# Nanobody substitutions at a helix-and-strand surface of an antibiotic biosynthesis monooxygenase

The binder covers a surface formed by helices, a loop and a strand of an antibiotic biosynthesis monooxygenase from Pseudomonadota. Hydrophobic side chains lie there among several acidic ones. The binder is a 124-residue nanobody that makes contact through all three of its CDR loops.

Target sequence: MTELTNIAFIRALPGKSLELGRELCALVTPTREEEGCIGYEVHQSGDDPDIWFLYENWRSAEDMEAHFDTPHFAAFSERAEMLVEGELTLHRFMRYSDVKVIEARGCAA

Starting nanobody: QVQLVESGGGLVQAGDSLTLSCAASGRTLSIAAMGWFRQHPGKEREFVASIRLLTGSTYYADSVKGRFTISRDDVKNMVYLQMNSLKPEDTAVYYCAAAGYFRIRMREESYKYWGQGTQVTVSS

Predicted complex (target, then binder):
């Protein structure tokens, strides 16, 4: 299983940013309680208050997929559709930093 | 902002096989799942099969399980429906559909993007 970093960008509809922020924050605690969640952080853009950024770390792609099936994500989704411009855009990354020198020097595992 | 184009429909005989293709373009990073629905004459559209794009997990309606296979080609942004052992009751217009990350349940209302449909006719 390979750890996954997910970056989500979300634009609020005009006048809806504070409500979207409240819904995103309500998602944080139940998401962090998921077994596969390593980290889950909500950010608001300092340049454009309608833009929100989620920084997520998951144990695996399967665990991230399971997140979308949770009751708390379903509840968020129903409310968020009326608050968000367009769709969620998800960018998935694999962490590349912090490969230790010991691992690089021939520790094959 | 996602466009879906189906191909591969046609007229075949009972027992034949047919492969449907669906090409996705546009904002494909917004797509969480793709699937196939079908509409028999005079009836409501019904679920056939779907695939979750993050893991490749597949789901099938009971009426097609074991005969139809959904698959994907991520490089080409293509989804395929391999239909084997076709029966006259499989005659329908087949629609490709895509769902975003909101409401990614396996229900018709979760799918926001739809293709134009392709006719499959199975004669006895």
């Amino acid at each position: 299983m390979t750890e996954l970093t997910n970056i989500a960008f979300i634009r609020a509809l005009p006048g809806k940013s504070l409500e979207l922020g409240r819904e995103l924050c309500a998602l944080v605690t139940p998401t962090r309680e998921e077994e596969g969640c390593i980290g889950y952080e909500v950010h608001q853009s300092g340049d454009d208050p309608d833009i929100w950024f989620l920084y997520e770390n998951w144990r695996s792609a399967e665990d991230m997929e399971a997140h979308f099936d949770t009751p708390h994500f379903a509840a968020f989704s129903e409310r968020a559709e009326m608050l968000v411009e367009g769709e969620l855009t998800l960018h998935r990354f694999m962490r590349y930093s912090d490969v230790k020198v010991i691992e690089a020097r021939g520790c094959a595992a | 902002q996602v466009q879906l184009v189906e191909s591969g429909g046609g007229l075949v005989q009972a027992g034949d096989s047919l492969t449907l293709s669906c090409a996705a373009s546009g904002r494909t990073l917004s797509i969480a799942a793709m699937g196939w629905f079908r509409q028999h004459p005079g009836k409501e559209r019904e679920f056939v099969a779907s695939i979750r794009l993050l893991t490749g997990s597949t789901y099938y309606a009971d009426s097609v399980k074991g005969r139809f296979t959904i698959s994907r080609d991520d490089v080409k942004n293509m989804v395929y429906l391999q239909m084997n052992s076709l029966k006259p009751e499989d005659t329908a217009v087949y629609y490709c559909a895509a769902a975003g990350y909101f409401r990614i349940r396996m229900r018709e209302e979760s799918y926001k993007y739809w293709g134009q449909g392709t006719q499959v006719t199975v004669s006895s």

Every structure and binding effect described here is computed, not measured. Residues are numbered sequentially along each chain, without an antibody numbering scheme. Each round alters the baseline, meaning the best design so far, and is compared with it.

## Contacts with the target's acidic residues

Round 1 introduces R52P/F102I. In CDR2, Arg52 forms salt bridges with the target's Glu65 and Asp69, while Phe102 in CDR3 rests against target Ser77, Ala80, Glu81, Val84 and Leu88. The pair is predicted to weaken binding sharply, and the variant has no reliable placement on the target. Proline removes the positive charge and constrains the backbone, a plausible cause, though the isoleucine may also contribute.

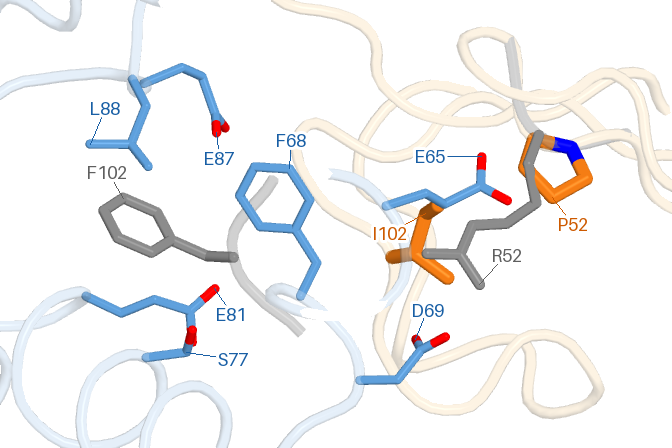
R52P/F102I overlaid on the baseline pose near target Glu65, Asp69 and Leu88, with old side chains gray, new ones orange and target residues blue. Here and below, any dashes link polar atoms that lie close in one sampled model; only those that persist from model to model count as bonds in the text.

Round 2, R52V/R103V, replaces Arg52 together with CDR3's Arg103, which forms a salt bridge with target Glu81. This is expected to hurt badly. No dependable pose emerges, perhaps because short, neutral valines leave the target's carboxylates without partners in both loops.

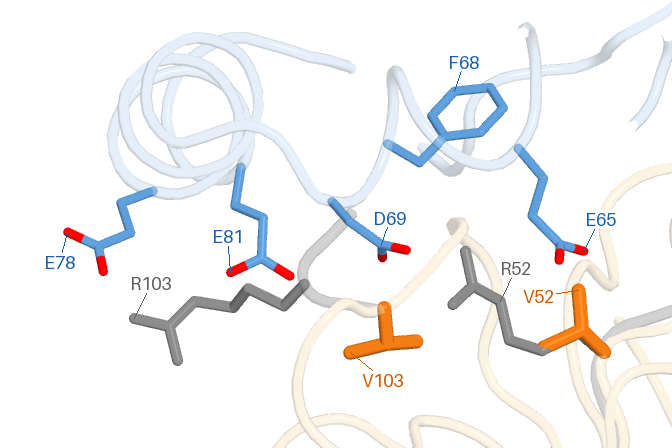
R52V/R103V overlaid on the baseline pose, with target Glu65, Asp69 and Glu81.

In round 3, S30K changes a CDR1 serine that lies against target Glu87. The variant is predicted to bind far more weakly, and its position on the target is uncertain. Although lysine complements glutamate in charge, its long side chain may not fit where serine does.

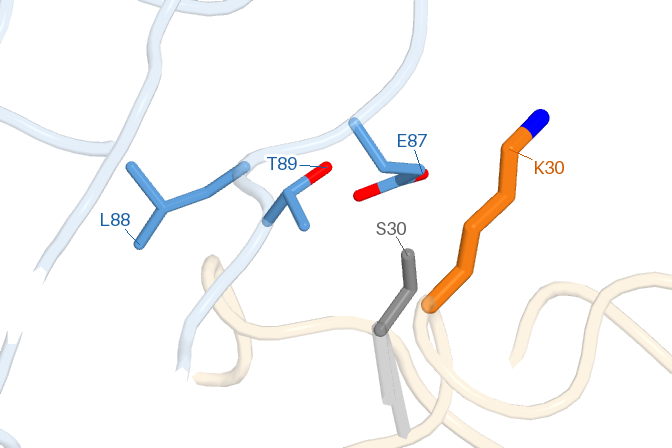
S30K beside target Glu87, Leu88 and Thr89.

## CDR2 and the rim around target Glu87

Round 4 makes L54I in CDR2, where leucine contacts the target's Ala61, Met64, Glu65 and Arg92. The substitution is predicted to stabilize the complex and enters the baseline. Ile54 keeps those neighbors and adds a backbone hydrogen bond to Glu65, while the binder's Tyr101 loses its hydrogen bond to target Arg92. Branching closer to the backbone may seat the loop better against the helix while preserving a compact hydrophobic contact.

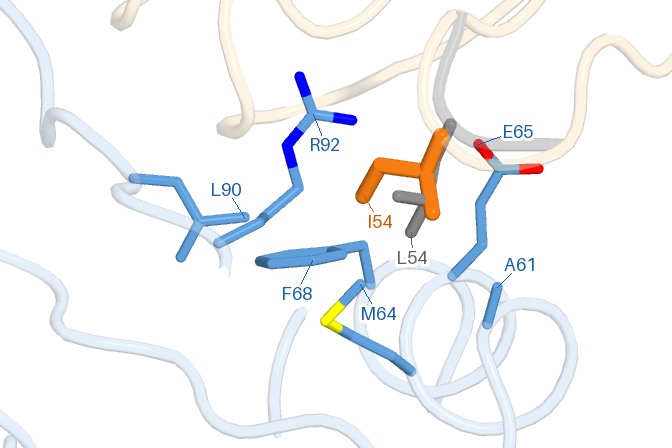
L54I among target Ala61, Met64, Glu65 and Arg92.

Round 5 combines S30D/S57T, altering the serine against target Glu87 and a CDR2 serine that only grazes target Glu65. The complex is predicted to be destabilized. Asp30 still contacts Glu87, and both it and the binder's Arg27 gain hydrogen bonds to target Thr89. Lys112 of CDR3 packs against Glu87, Thr57 remains marginal, and Arg52 loses its salt bridge with Glu65. Placing one carboxylate beside another may cost more than the new bonds return. Together with round 3, this suggests that position 30 suits a small, neutral residue, although the aspartate is not tested alone.

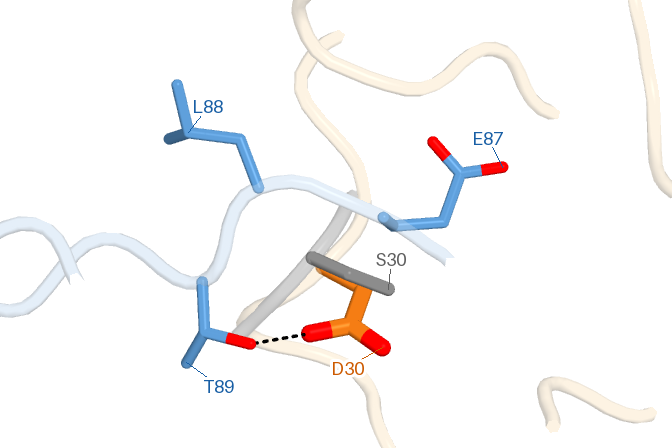
S30D beside target Glu87, Leu88 and Thr89.

Round 6 applies R52H/K112H to the binder residues that form salt bridges with target Glu65 and Asp69 (Arg52) and with Glu87 (Lys112). A large weakening of binding is predicted, with no trustworthy pose. Histidine is shorter and mostly uncharged at neutral pH, so it probably replaces neither basic residue well.

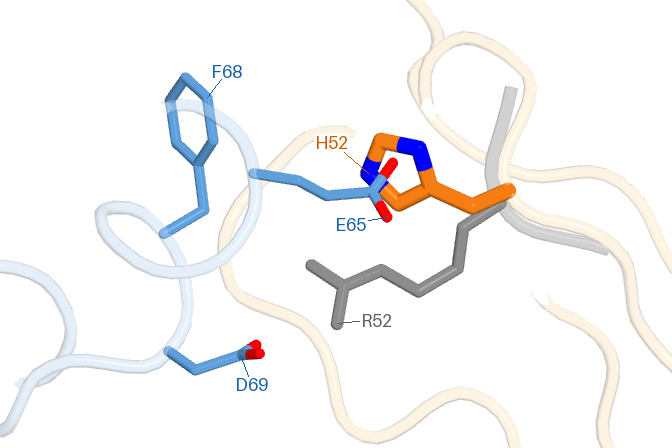
R52H overlaid on the baseline pose, with target Glu65, Phe68 and Asp69.

## The hydrophobic patch and adjoining helix

Round 7 tests Y101L in CDR3, where the tyrosine ring sits against the target's Phe68, Leu88 and Leu90. This single substitution is predicted to destabilize the complex severely. The variant cannot be placed with confidence, which suggests that hydrophobicity alone is insufficient and that the patch favors a broad aromatic ring.

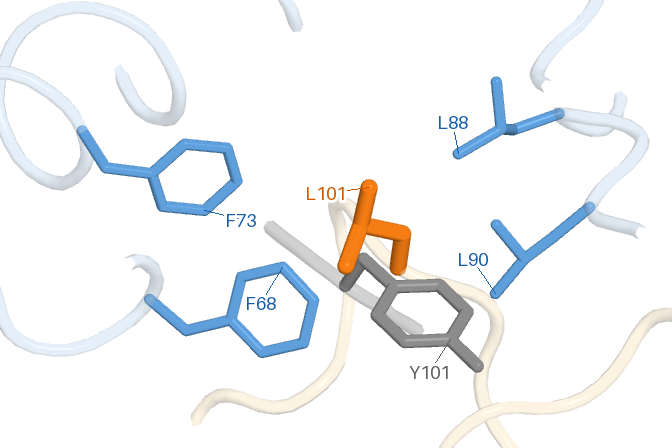
Y101L among target Phe68, Phe73, Leu88 and Leu90.

Round 8 introduces F102H/R103Y. In the current baseline, Phe102 contacts target Phe76, Ser77, Ala80, Val84 and Leu88, and Arg103 pairs with Glu81. The variant is predicted to bind much more weakly and finds no convincing pose. A polar ring in a largely hydrophobic site and the removal of a charge partner are both possible causes.

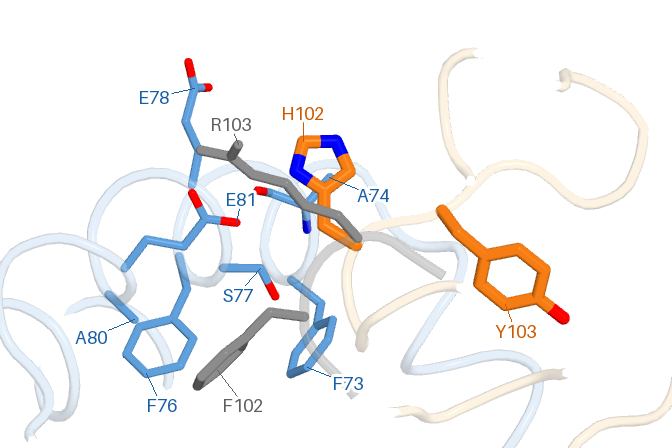
F102H/R103Y with target Phe76, Ser77, Ala80 and Glu81.

In round 9, T55G/G100L changes two loops. Thr55 of CDR2 lies on target Ala61, Glu62 and Glu65, hydrogen bonding to Glu65 through both side chain and backbone. Gly100 of CDR3 only brushes target Glu87. The combination is expected to hurt greatly, and the binding geometry is unresolved. Glycine strips away packing surface at 55, while leucine may crowd or reshape CDR3.

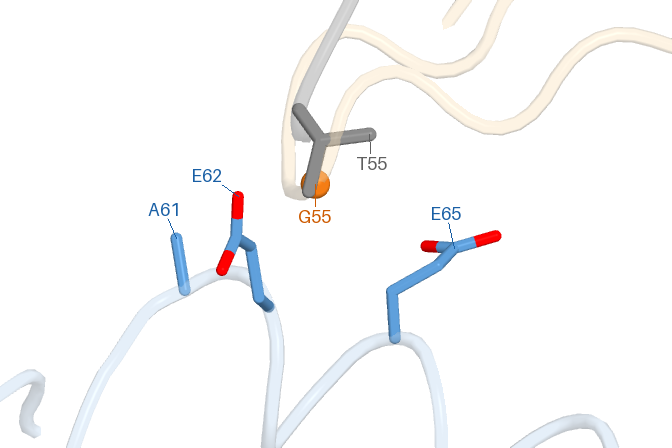
T55G beside target Ala61, Glu62 and Glu65.

Round 10 makes I54F/Y113W, replacing the isoleucine on target Ala61, Met64, Glu65 and Arg92 and a CDR3 tyrosine in slight contact with Glu87. These substitutions are predicted to weaken binding. Phe54 keeps Met64 and Arg92 and reaches target Phe68 and Leu90, but gives up Ala61 and Glu65, including the backbone hydrogen bond. The binder's Trp113 and Lys112 pack against Glu87, while Ser30 trades that contact for a hydrogen bond to the backbone of target Leu88. The larger ring at 54 may shift CDR2 along the helix, but its effect cannot be separated from the tryptophan's.

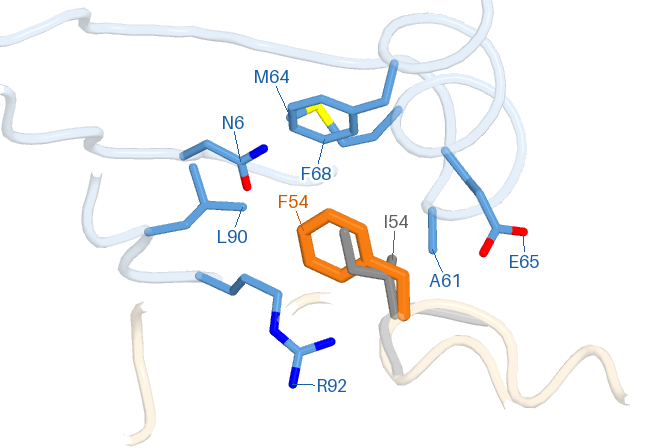
I54F among target Ala61, Met64, Phe68, Leu90 and Arg92.

## The target strand and the CDR3 contacts

Round 11 applies L29F/L53I/K112E/Y113E. Leu29 of CDR1 touches target His91 and shares a backbone-to-backbone hydrogen bond with Leu90, while Leu53 of CDR2 skims Glu65 and Arg92. Lys112 forms a salt bridge with target Glu87, which Tyr113 touches lightly. The set is predicted to destabilize the complex strongly, leaving no credible pose. Repulsion between the new glutamates and Glu87 is a likely contributor, though no substitution is isolated.

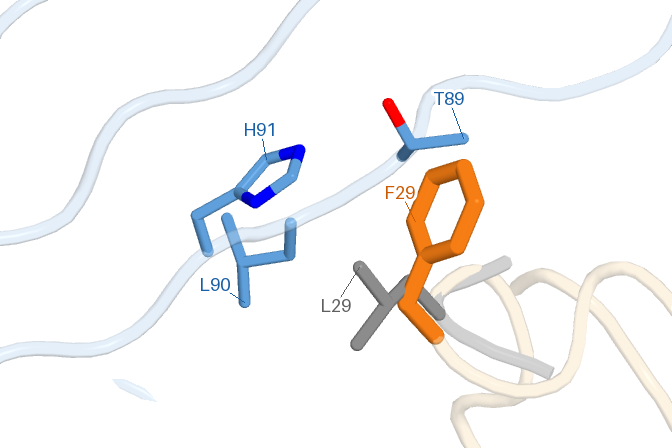
L29F overlaid on the baseline pose, with target Thr89, Leu90 and His91.

Round 12, L29N/F102L, replaces the leucine beside target Leu90 and His91 and the phenylalanine on target Phe76, Ser77, Ala80, Val84 and Leu88. The variant is predicted to bind more tightly and becomes the baseline. Asn29 preserves the backbone bond with Leu90, contacts Thr89 and hydrogen bonds to His91. Leu102 retains Ser77, Val84 and Leu88, and the binder's Ile54 now reaches target Phe68. An amide may suit the strand's polar side chains while leucine adequately fills the hydrophobic site, but the credit belongs to the pair.

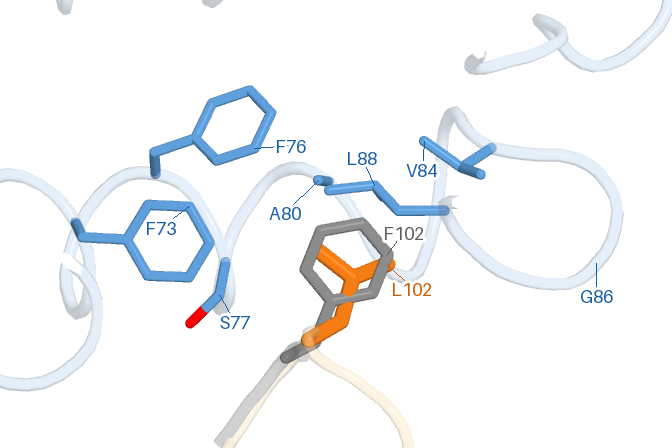
F102L among target Phe76, Ser77, Ala80, Val84 and Leu88.

Round 13 tests I104R at a CDR3 isoleucine that contacts target Phe68. Predicted binding is essentially unchanged, so the baseline keeps isoleucine. Arg104 makes no persistent contact with the target, and the neighboring Arg103 loses its salt bridge with Glu81. In this background, neither lost interaction appears essential.

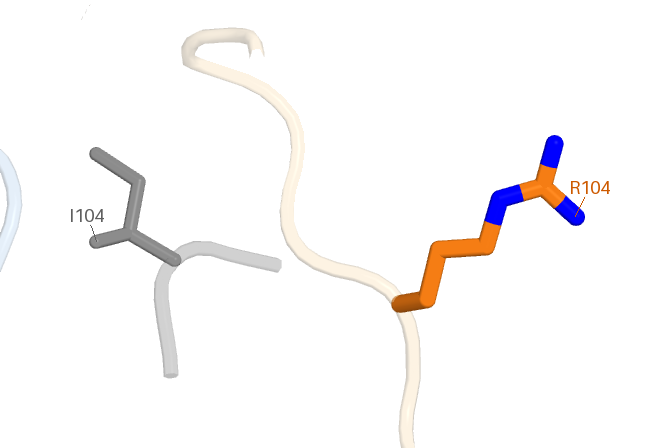
I104R with the old binder overlaid on the new pose and no target residue close enough to be drawn.

Round 14 pairs T55G/Y101N, removing the threonine on target Ala61, Glu62 and Glu65 and the tyrosine on Phe68 and Leu90. This is predicted to weaken binding substantially, and no reliable arrangement is found. A small polar asparagine probably covers the hydrophobic patch poorly, in line with the need for a ring suggested by round 7. The glycine may add to the loss.

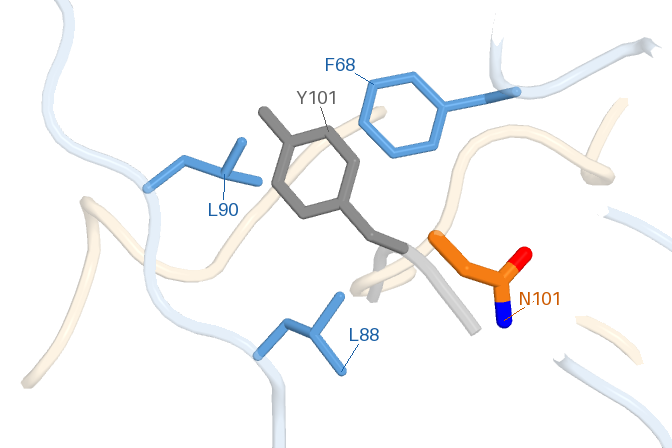
Y101N overlaid on the baseline pose, with target Phe68, Leu88 and Leu90.

## CDR2 and the periphery of CDR3

Round 15 introduces L53W/A99R. Leu53 makes only glancing contact with target Glu65 and Arg92, and Ala99 of CDR3 has no consistent target contact. The pair is expected to help and is carried forward. Trp53 and Arg99 engage the target no more than their predecessors, although the binder's Arg103 gains a backbone hydrogen bond to target Ser77. The contacts do not readily explain the gain, which may arise from loop shape.

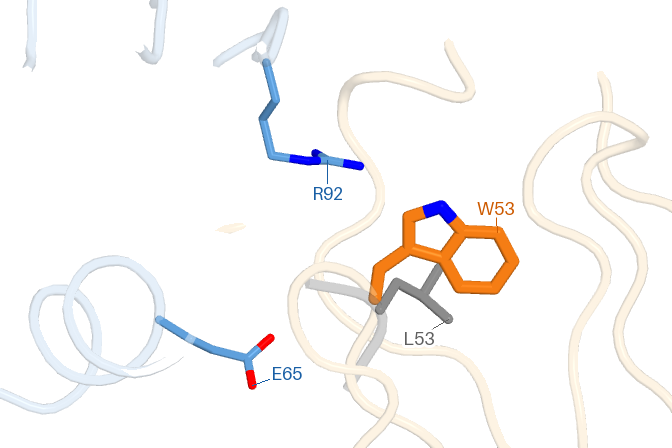
L53W near target Glu65 and Arg92.

Round 16 makes N29S/R52Y/W53E/I54K. Asn29 bonds to target Leu90 and His91, Arg52 pairs with Glu65 and Asp69, Trp53 grazes Glu65 and Arg92, and Ile54 lies on Ala61, Met64, Glu65 and Phe68. The variant is predicted to bind far more weakly and lacks a well-defined pose. Losing the arginine and placing a charge in the hydrophobic site at 54 could each be costly, but the four effects cannot be separated.

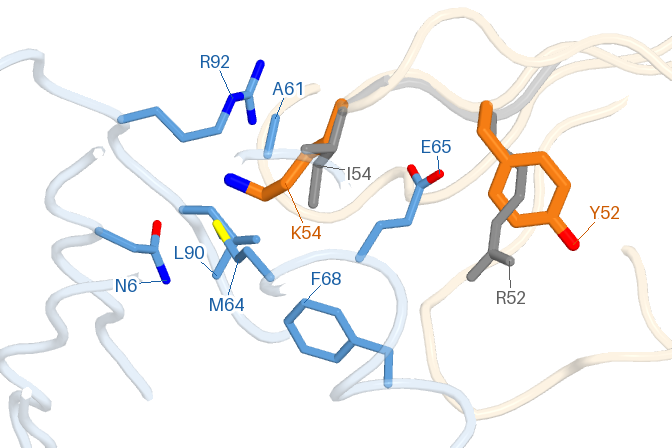
R52Y/I54K overlaid on the baseline pose, with target Ala61, Met64, Glu65 and Phe68.

Round 17 combines T55Y/I104R/R105G/M106F. Thr55 contacts target Ala61 and Glu62 and hydrogen bonds to Glu65, Ile104 now just brushes Glu81, and Arg105 and Met106 of CDR3 have no lasting target contact. The set is predicted to strengthen binding and becomes the baseline.

Tyr55 keeps the threonine's packing and backbone bond to Glu65 but not its side-chain bond. The binder's Gly56 and Ser57 gain hydrogen bonds to Glu65, while Arg52 loses its salt bridge and Ile54 its backbone bond to that residue. Arg104 contacts target Ala74 and bonds to the backbone of Phe68, and Arg103 loses its bond to Ser77. Gly105 and Phe106 make no stable target contact. Since I104R alone makes little predicted difference in round 13, the altered surroundings may help it reach the target, but no single substitution can be credited.

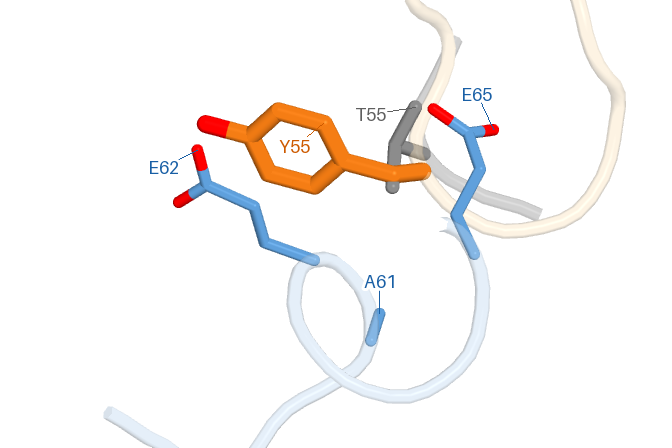
T55Y beside target Ala61, Glu62 and Glu65.

## The resulting interface

The best design overall is that of round 17, carrying L29N/L53W/L54I/T55Y/A99R/F102L/I104R/R105G/M106F. It is predicted to bind much more tightly than the starting nanobody, and its interface is modelled with confidence.

Final nanobody: QVQLVESGGGLVQAGDSLTLSCAASGRTNSIAAMGWFRQHPGKEREFVASIRWIYGSTYYADSVKGRFTISRDDVKNMVYLQMNSLKPEDTAVYYCAARGYLRRGFREESYKYWGQGTQVTVSS

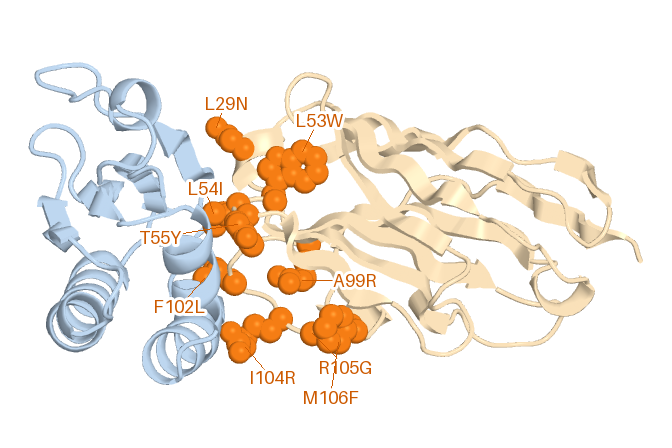
The whole final complex, with the target pale blue, the binder pale orange and side chains that differ from the start as orange spheres.

The predictions favor a hydrophobic center with polar contacts around it. At binder position 101, they favor tyrosine against target Phe68, Leu88 and Leu90. Position 54 suits a compact hydrophobic residue, with isoleucine preferred over leucine. Position 102 accommodates leucine or phenylalanine near target Val84 and Leu88, and position 55 accommodates tyrosine or threonine along the helix.

Around that center, the favored design places Arg52 by target Asp69, Arg103 by Glu81 and Lys112 by Glu87, and offers CDR2 hydrogen bonds to Glu65. Every variant replacing one of these three basic residues fares much worse, though always with other substitutions present. In CDR1, the predictions favor a small, neutral serine at 30, alongside an Asn29 that bonds to the target strand at Leu90 and His91.

The clearest substitutions to avoid are leucine at 101 and lysine at 30, each predicted to be very damaging alone. With less certainty, the predictions also disfavor acidic residues facing target Glu87, glycine at 55, a bulky or charged residue at 54, and polar residues at 101 or 102.